Mutations in an antibody Fv against a bacterial DUF2200 protein

The starting design is an antibody Fv whose two chains sit against a patch of helices and loops on a bacterial DUF2200 domain-containing protein. Every structure and outcome here is computed, and none comes from an experiment.

Target sequence: MNVFEMPTSKVLPLLKAKALKKGRTQDEFHAVVSWLTGYGAEDIEAMMDEDVPYGDFFRNAPCLNPNRALITGKVCGVAVESIEDPLMRELRYLDKLVDELAKGRPLEKICRA

Starting design: VH: QVQLQESGPGLVKPSETLSLTCTVSGFLVSHHHWHWVRQAPGKGLEWLGVIELNGVTVYNTPFTSRLTISVDTSKNQFSLKLSSVTAADTAVYYCARLLAQVFDHWGQGTLVTVSS VL: EIVLTQSPDFQSVTPKEKVTITCRASQSSGTWLHWYQQKPDQSPKLLIKHTSTLVSGIPSRFSGSGSGTDFTLTINSLEAEDAATYYCQQVYDYQYTFGQGTKLEIK

This is the structural model for those sequences.
């Protein structure tokens, strides 16, 4: 199953759990997702219950942060800046930021200025 | 409970600025995305614009030169200003909240008439 | 930019009948389409979100479907209280667009 077609309710909670398992807070997870996508904390939690395709979570984002272009480095062995497909790149930006959360990086360094 | 309430003058003269305020209760205005939608008498819904929780504004293309949406967090309000109005701007004006990309809360609407 | 065109503009219908309202987007955006109901002198009310998801508290006789450019709202067994104007709505490139509306009246 391609990741864009997976239910948001199946994917987004796993990302949250990854951060929480490493001692980050729900508020920190919300802050990172909000920084990237423009979804507010209540938007994010509402989307946790939606079976809409995960690709649509990004396509319908209220405001993709222009500073996301400053995100570089590898997640799952792939440098995010090298991804050509725009939608895959948006998805992998979030994967990268949640990985940084899980690895203990300070929030102000995760949310690129 | 949760309420959105439009307020402002019901009559505005042509060429002047239409000014409306939406008072929000039950939510913090700084935590959500806030929209203005209008409906001319007997006509359909027309989206005007949004102020997003991060302060970014986006306006419907034909209104970009005339429309300003702003937030006053101290009063828990957001506002609409539409300059250089004509009779074509006569409508019921709604404020609305967007949550998960749907308009889930609407004000009751306020009629603004543009007439000399 | 997307234009949403609804069909029909107006329909007079008999209770218990099936009603289908269509909404056609001028181009495919890959985004959700939503349906709102508006009764006279009332604010719009959300019926169907994300193309096909029925909102809590909305009767099961309402359903939505579609993809790409072609979307439908179906009322399977019309009731008198369903007399209203129905709007589809979509967002594309940060622009929010409503269809022109479909008015249903009950005979």
């Amino acid at each position: 199953m391609n990741v864009f077609e997976m239910p948001t309710s199946k994917v987004l909670p796993l990302l949250k759990a990854k951060a929480l398992k490493k001692g980050r807070t729900q508020d920190e997870f919300h802050a990172v997702v909000s920084w990237l996508t423009g979804y507010g904390a209540e938007d994010i939690e509402a989307m946790m219950d939606e079976d809409v395709p995960y690709g649509d979570f990004f396509r319908n984002a209220p405001c993709l942060n222009p500073n996301r272009a400053l995100i570089t480095g590898k997640v799952c062995g792939v440098a995010v800046e090298s991804i050509e497909d725009p939608l895959m790149r948006e998805l992998r930006y979030l994967d990268k930021l949640v990985d940084e959360l899980a690895k203990g990086r300070p929030l102000e360094k995760i949310c690129r200025a | 409970q949760v309420q959105l309430q439009e307020s402002g003058p019901g009559l505005v003269k042509p060429s002047e600025t239409l000014s409306l305020t939406c008072t929000v209760s039950g939510f913090l205005v700084s935590h959500h995305h806030w929209h203005w939608v209008r409906q001319a008498p007997g006509k359909g819904l027309e989206w005007l614009g949004v102020i997003e929780l991060n302060g970014v504004t986006v306006y419907n293309t034909p209104f970009t030169s005339r429309l300003t949406i702003s937030v006053d967090t101290s009063k828990n309000q957001f506002s609409l200003k539409l300059s250089s109005v004509t009779a074509a701007d006569t409508a019921v004006y709604y404020c609305a909240r967007l949550l998960a990309q749907v308009f889930d809360h609407w004000g009751q609407g306020t009629l603004v008439t543009v007439s000399s | 930019e997307i234009v949403l065109t609804q069909s029909p503009d107006f329909q007079s219908v008999t209770p218990k009948e099936k009603v289908t309202i269509t909404c056609r987007a001028s181009q495919s955006s890959g985004t959700w389409l939503h349906w709102y109901q508006q009764k006279p002198d009332q604010s719009p009310k959300l019926l169907i979100k994300h193309t096909s998801t029925l909102v809590s508290g909305i009767p099961s006789r309402f359903s939505g479907s579609g993809s790409g450019t072609d979307f439908t709202l179906t009322i399977n067994s019309l009731e008198a209280e369903d007399a209203a104007t129905y709007y589809c709505q979509q967002v594309y490139d940060y622009q929010y667009t409503f269809g022109q509306g479909t008015k249903l009246e009950i005979k």

Residues are numbered sequentially along each chain, not by an antibody scheme. The heavy chain engages two acidic target residues: E42 takes a salt bridge from heavy-chain R97 and a hydrogen bond from H32, while D43 takes hydrogen bonds from heavy-chain H33 and the A100 backbone. Heavy-chain L99 lies against both acids. Light-chain W32 covers target M47, V52, D56 and N60, and light-chain K49 forms a salt bridge with target E50.

1. Heavy-chain H33K in CDR-H1 and R97N in CDR-H3 together rank lower than the start. H33 hydrogen-bonds to target D43 and the G38 backbone, and R97 pairs with target E42. The mutant cannot be placed reliably, so its contacts are unknown, but lysine lacks the histidine's ring geometry and asparagine lacks the arginine's charge.

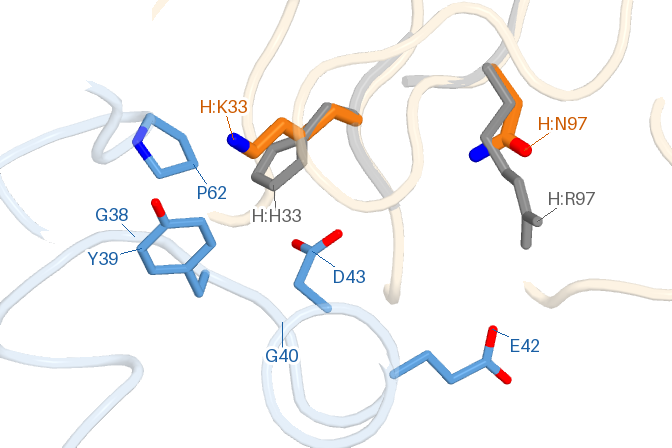
Heavy-chain H33K and R97N are overlaid on the earlier pose near target G38, E42, D43 and P62, with old side chains gray, new ones orange and target residues blue. In every panel, a dashed line is a polar contact in that particular model; a bond that most other predictions lack is treated as absent in the text.

2. With heavy-chain L53Y, in CDR-H2, predicted affinity is lower. The leucine only grazes the target loop at G38, Y39 and G40. The model gives no dependable placement for the mutant, though an aromatic ring may be too bulky there.

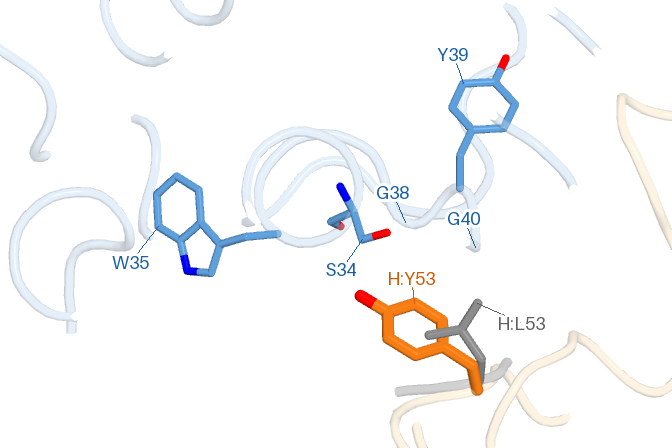
Heavy-chain L53Y is overlaid on the earlier pose beside target S34, W35 and G38 to G40.

3. Pairing heavy-chain L53Y with L99K in CDR-H3 also comes out behind the start in the prediction. L99 rests against target E42 and D43, where a positive charge might seem welcome, yet the mutant's position is uncertain. Since L53Y loses alone, the lysine's own effect is unclear.

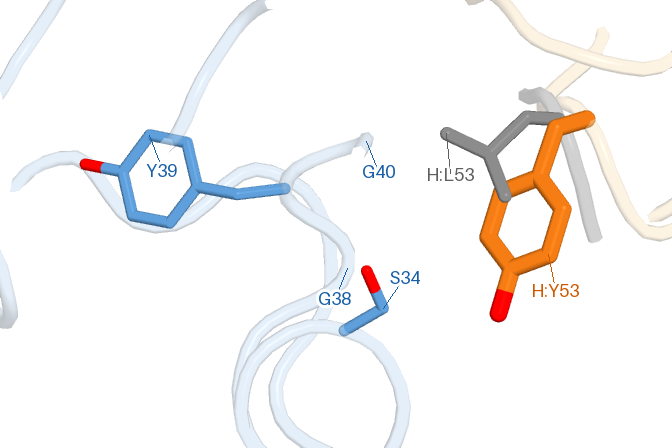
Heavy-chain L53Y is overlaid on the earlier pose near target S34, G38, Y39 and G40.

4. Heavy-chain L99V is less likely to bind, by the model. Valine is one carbon shorter than leucine and may fall short of target E42 and D43, although no trustworthy pose confirms this. The start remains the running best.

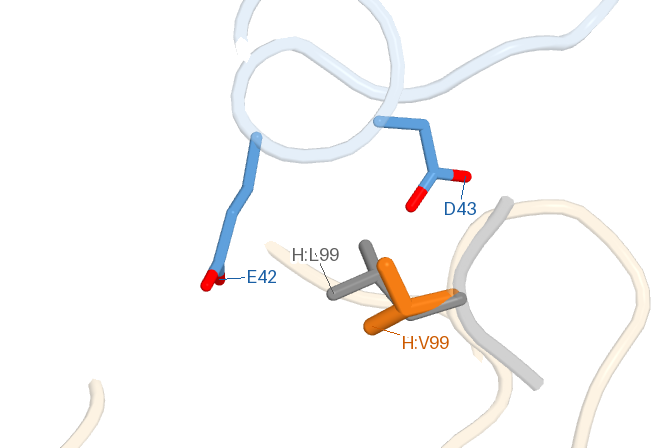
Heavy-chain L99V is shown with target E42 and D43.

5. Light-chain W32L in CDR-L1 and V91I in CDR-L3 rank far higher, and both are carried forward. The leucine trades tryptophan's broad coverage and its hydrogen bond to target D56 for nonpolar contact with target V52 and P53. The isoleucine rests against target N60, which valine hardly reaches. Elsewhere, heavy-chain V56 meets target C63, heavy-chain Q101 hydrogen-bonds to the target D56 backbone, and the light-chain G30 backbone bonds to target R59. These scattered gains suggest that the Fv settles differently on the target.

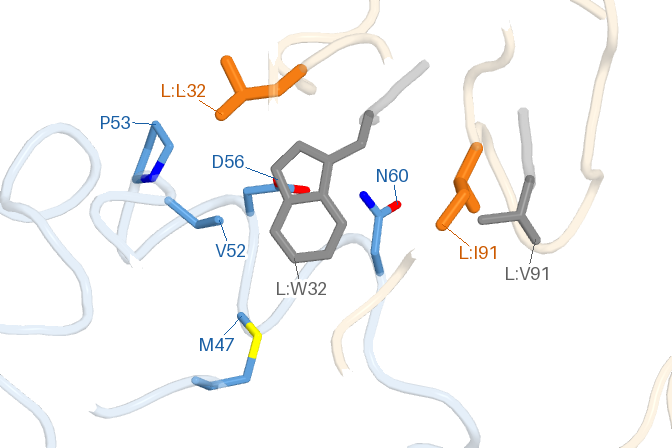
Light-chain W32L and V91I appear with target M47, V52, P53, D56 and N60.

6. The modelled interaction gets weaker when heavy-chain L53I is added to the new running best. Both isomers skim target G38 to G40, with a faint contact moving from target S34 to D43. Such small differences do not explain the loss.

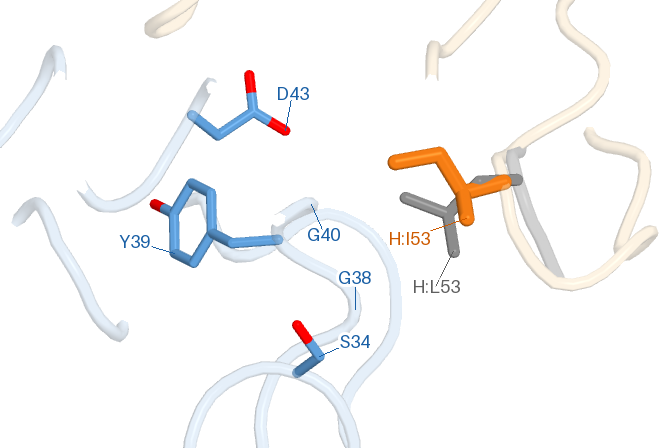
Heavy-chain L53I is shown beside target S34, G38 to G40 and D43.

7. The light-chain reversion I91V ranks lower. Either side chain lies against target N60, so isoleucine's extra carbon presumably just fills the space better. This mutant isolates a contribution from I91 when light-chain L32 is present, and the isoleucine stays.

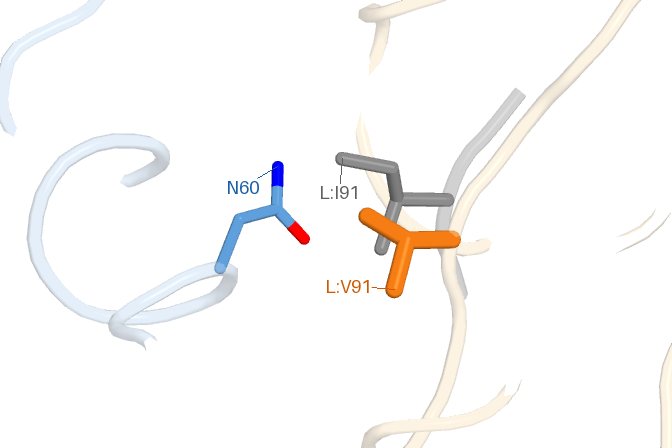
Light-chain I91V is shown against target N60.

8. Heavy-chain E52Y in CDR-H2 with light-chain T31E in CDR-L1 gives lower predicted affinity. The tyrosine keeps the contact with target P62, adds a hydrogen bond to its backbone and reaches target C63. Light-chain E31, however, exchanges threonine's contact with target N60 for a place near target D56, and the bond from light-chain G30 to target R59 disappears. Repulsion between the two carboxylates may outweigh whatever the tyrosine offers.

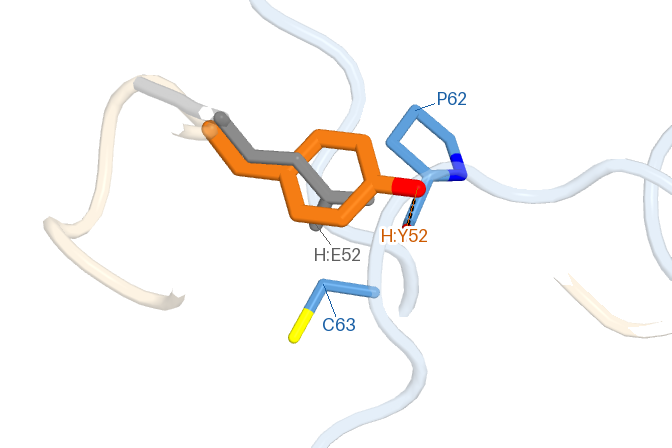
Heavy-chain E52Y appears with target P62 and C63.

9. Light-chain T31Y comes out behind in the prediction. Threonine sits against target N60, whereas the larger tyrosine only brushes it, and light-chain G30 again loses its bond to target R59. A compact residue probably lets this loop lie closer to the target.

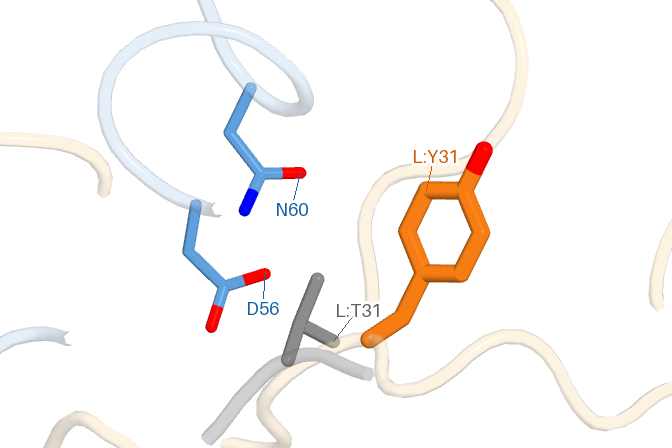
Light-chain T31Y is shown near target D56 and N60.

10. With heavy-chain H33N and Q101M, the latter in CDR-H3, the modelled interaction gets much weaker. Asparagine loses histidine's hydrogen bond to target D43 and scarcely reaches target P62. Methionine gives up glutamine's bonds to target Y39 and the D56 backbone, keeping N60 and adding M47. The light chain gains contacts with target D56 and E50 but loses its bond to R59, and heavy-chain A100 leaves target M47. Both mutations remove hydrogen bonds, so this mutant alone cannot apportion the loss.

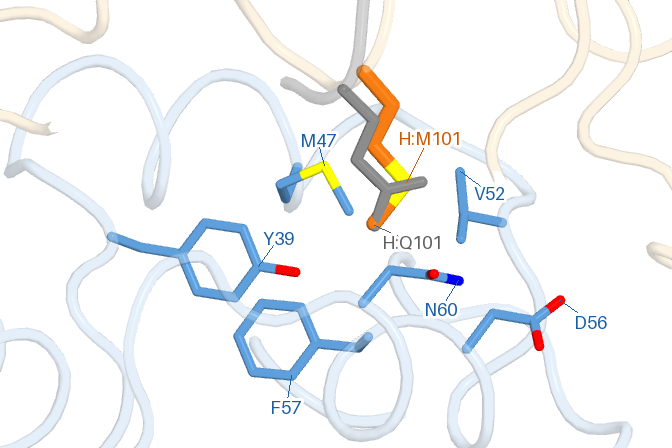
Heavy-chain Q101M is shown among target Y39, M47, V52, D56, F57 and N60.

11. Heavy-chain H31R in CDR-H1 together with Q101M gives higher predicted affinity and becomes the running best. H31 has no consistent target contact, while the longer, positively charged arginine forms a salt bridge with target E42. Methionine replaces glutamine's hydrogen bonds with nonpolar contact against target M47 and V52, and still meets N60. Each change suits its surroundings chemically, but neither is tested alone.

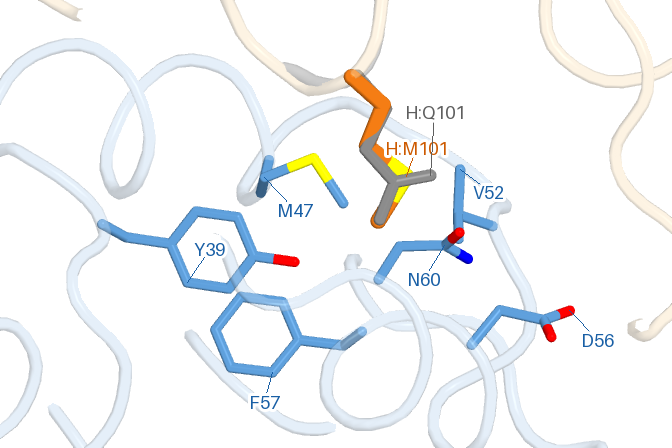
Heavy-chain Q101M appears with target M47, V52, N60 and their neighbors.

12. Heavy-chain N54Y in CDR-H2 plus light-chain L32Q ranks far lower. The tyrosine lies against target S34, where the asparagine only grazes target C63. The glutamine keeps target P53 and hydrogen-bonds to D56, but loses leucine's contact with V52. A polar amide may suit that nonpolar spot poorly, though the tyrosine could also be responsible.

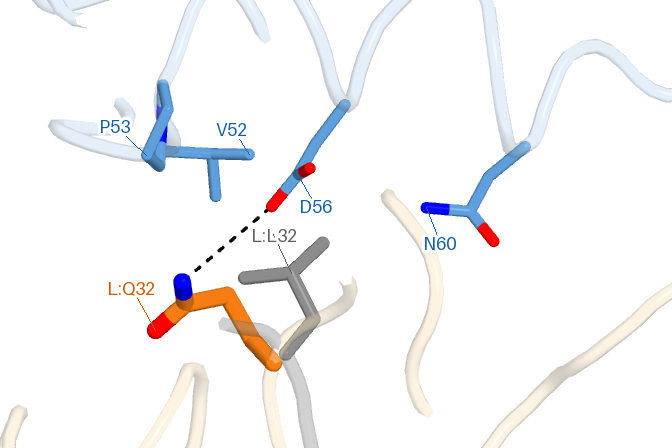
Light-chain L32Q is shown with target V52, P53, D56 and N60.

13. The mutant carrying heavy-chain H33N and light-chain T31N is much less likely to bind, by the model. Heavy-chain N33 again lacks the hydrogen bond to target D43, while light-chain N31 turns a faint contact with target D56 into a bond through its own backbone. The heavy chain picks up contacts with target Y39, E42 and A46, but its A100 and M101 part from target M47 and V52, respectively. Two large losses share H33N, which points to the histidine's importance without isolating it.

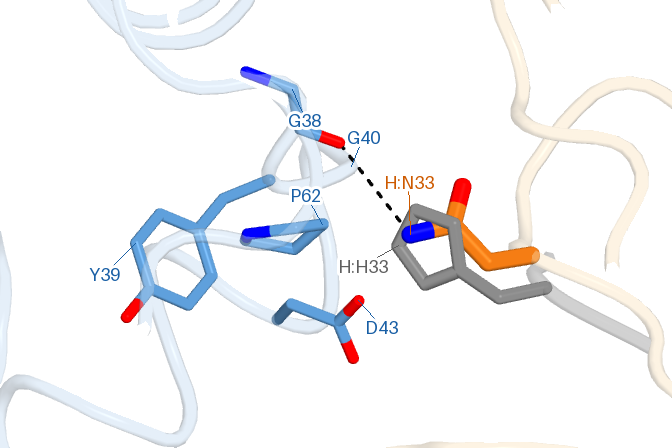
Heavy-chain H33N is shown near target G38 to G40, D43 and P62.

14. Heavy-chain E52D and L99F come out far behind in the prediction. The shorter aspartate meets target G38 and C63 in place of P62, and phenylalanine adds target A46 to leucine's contacts with E42 and D43. Meanwhile heavy-chain A100 loses target M47, and light-chain Y94 moves from target P62 to L64. Either mutation may push its neighbors out of a better fit.

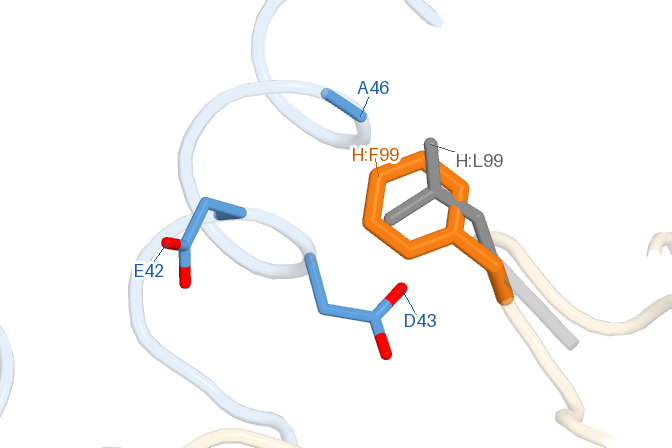
Heavy-chain L99F appears beside target E42, D43 and A46.

15. Heavy-chain V58F, in CDR-H2, ranks higher and is kept. Valine makes no lasting contact, whereas phenylalanine reaches target C63. Light-chain Y94 now meets C63 too, and the light-chain T31 backbone hydrogen-bonds to target D56. The ring plausibly fills spare room at the edge of the interface.

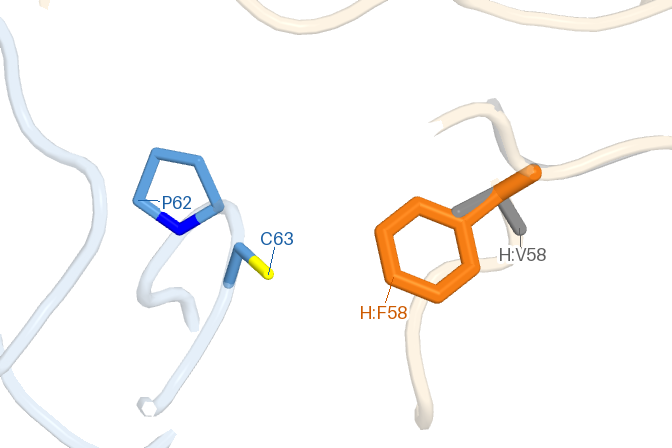
Heavy-chain V58F is shown with target P62 and C63.

The best design overall is mutant 15, which carries heavy-chain H31R, V58F and Q101M with light-chain W32L and V91I. It ranks far higher than the start, and its interface is predicted with confidence.

Final design: VH: QVQLQESGPGLVKPSETLSLTCTVSGFLVSRHHWHWVRQAPGKGLEWLGVIELNGVTFYNTPFTSRLTISVDTSKNQFSLKLSSVTAADTAVYYCARLLAMVFDHWGQGTLVTVSS VL: EIVLTQSPDFQSVTPKEKVTITCRASQSSGTLLHWYQQKPDQSPKLLIKHTSTLVSGIPSRFSGSGSGTDFTLTINSLEAEDAATYYCQQIYDYQYTFGQGTKLEIK

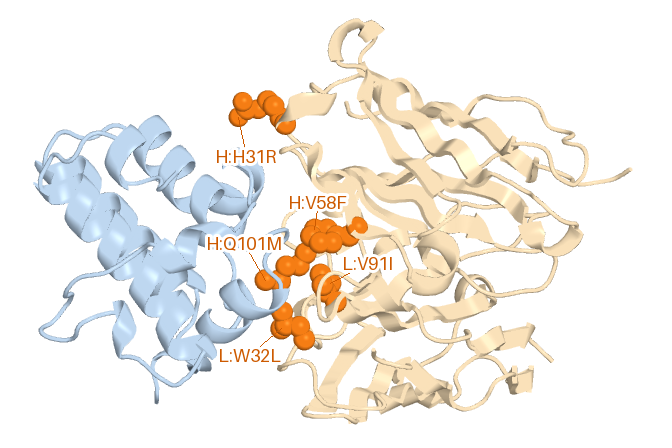
The final complex is shown with the target pale blue, the binder pale orange and the side chains that differ from the start as orange spheres.

At target E42 and D43, the predictions favor a positive charge and hydrogen-bond donors, supplied by heavy-chain R31, H33 and the A100 backbone, with leucine alongside at heavy-chain 99. Around target M47, V52 and N60, they favor medium-sized nonpolar side chains: heavy-chain M101 and light-chain L32 and I91. At the target's P62 to L64 loop, the favored design places aromatic heavy-chain F58 and light-chain Y94 beside heavy-chain E52 and V56. Of the retained mutations, only light-chain V91I and heavy-chain V58F are supported by single-residue comparisons.

The predictions disfavor tyrosine or isoleucine at heavy-chain 53, valine at heavy-chain 99 and tyrosine at light-chain 31. Double mutants also caution, less firmly, against replacing heavy-chain H33 or E52, making light-chain 32 polar, or placing an acid near target D56. An added contact counts for little in these predictions unless the rest of the interface still fits.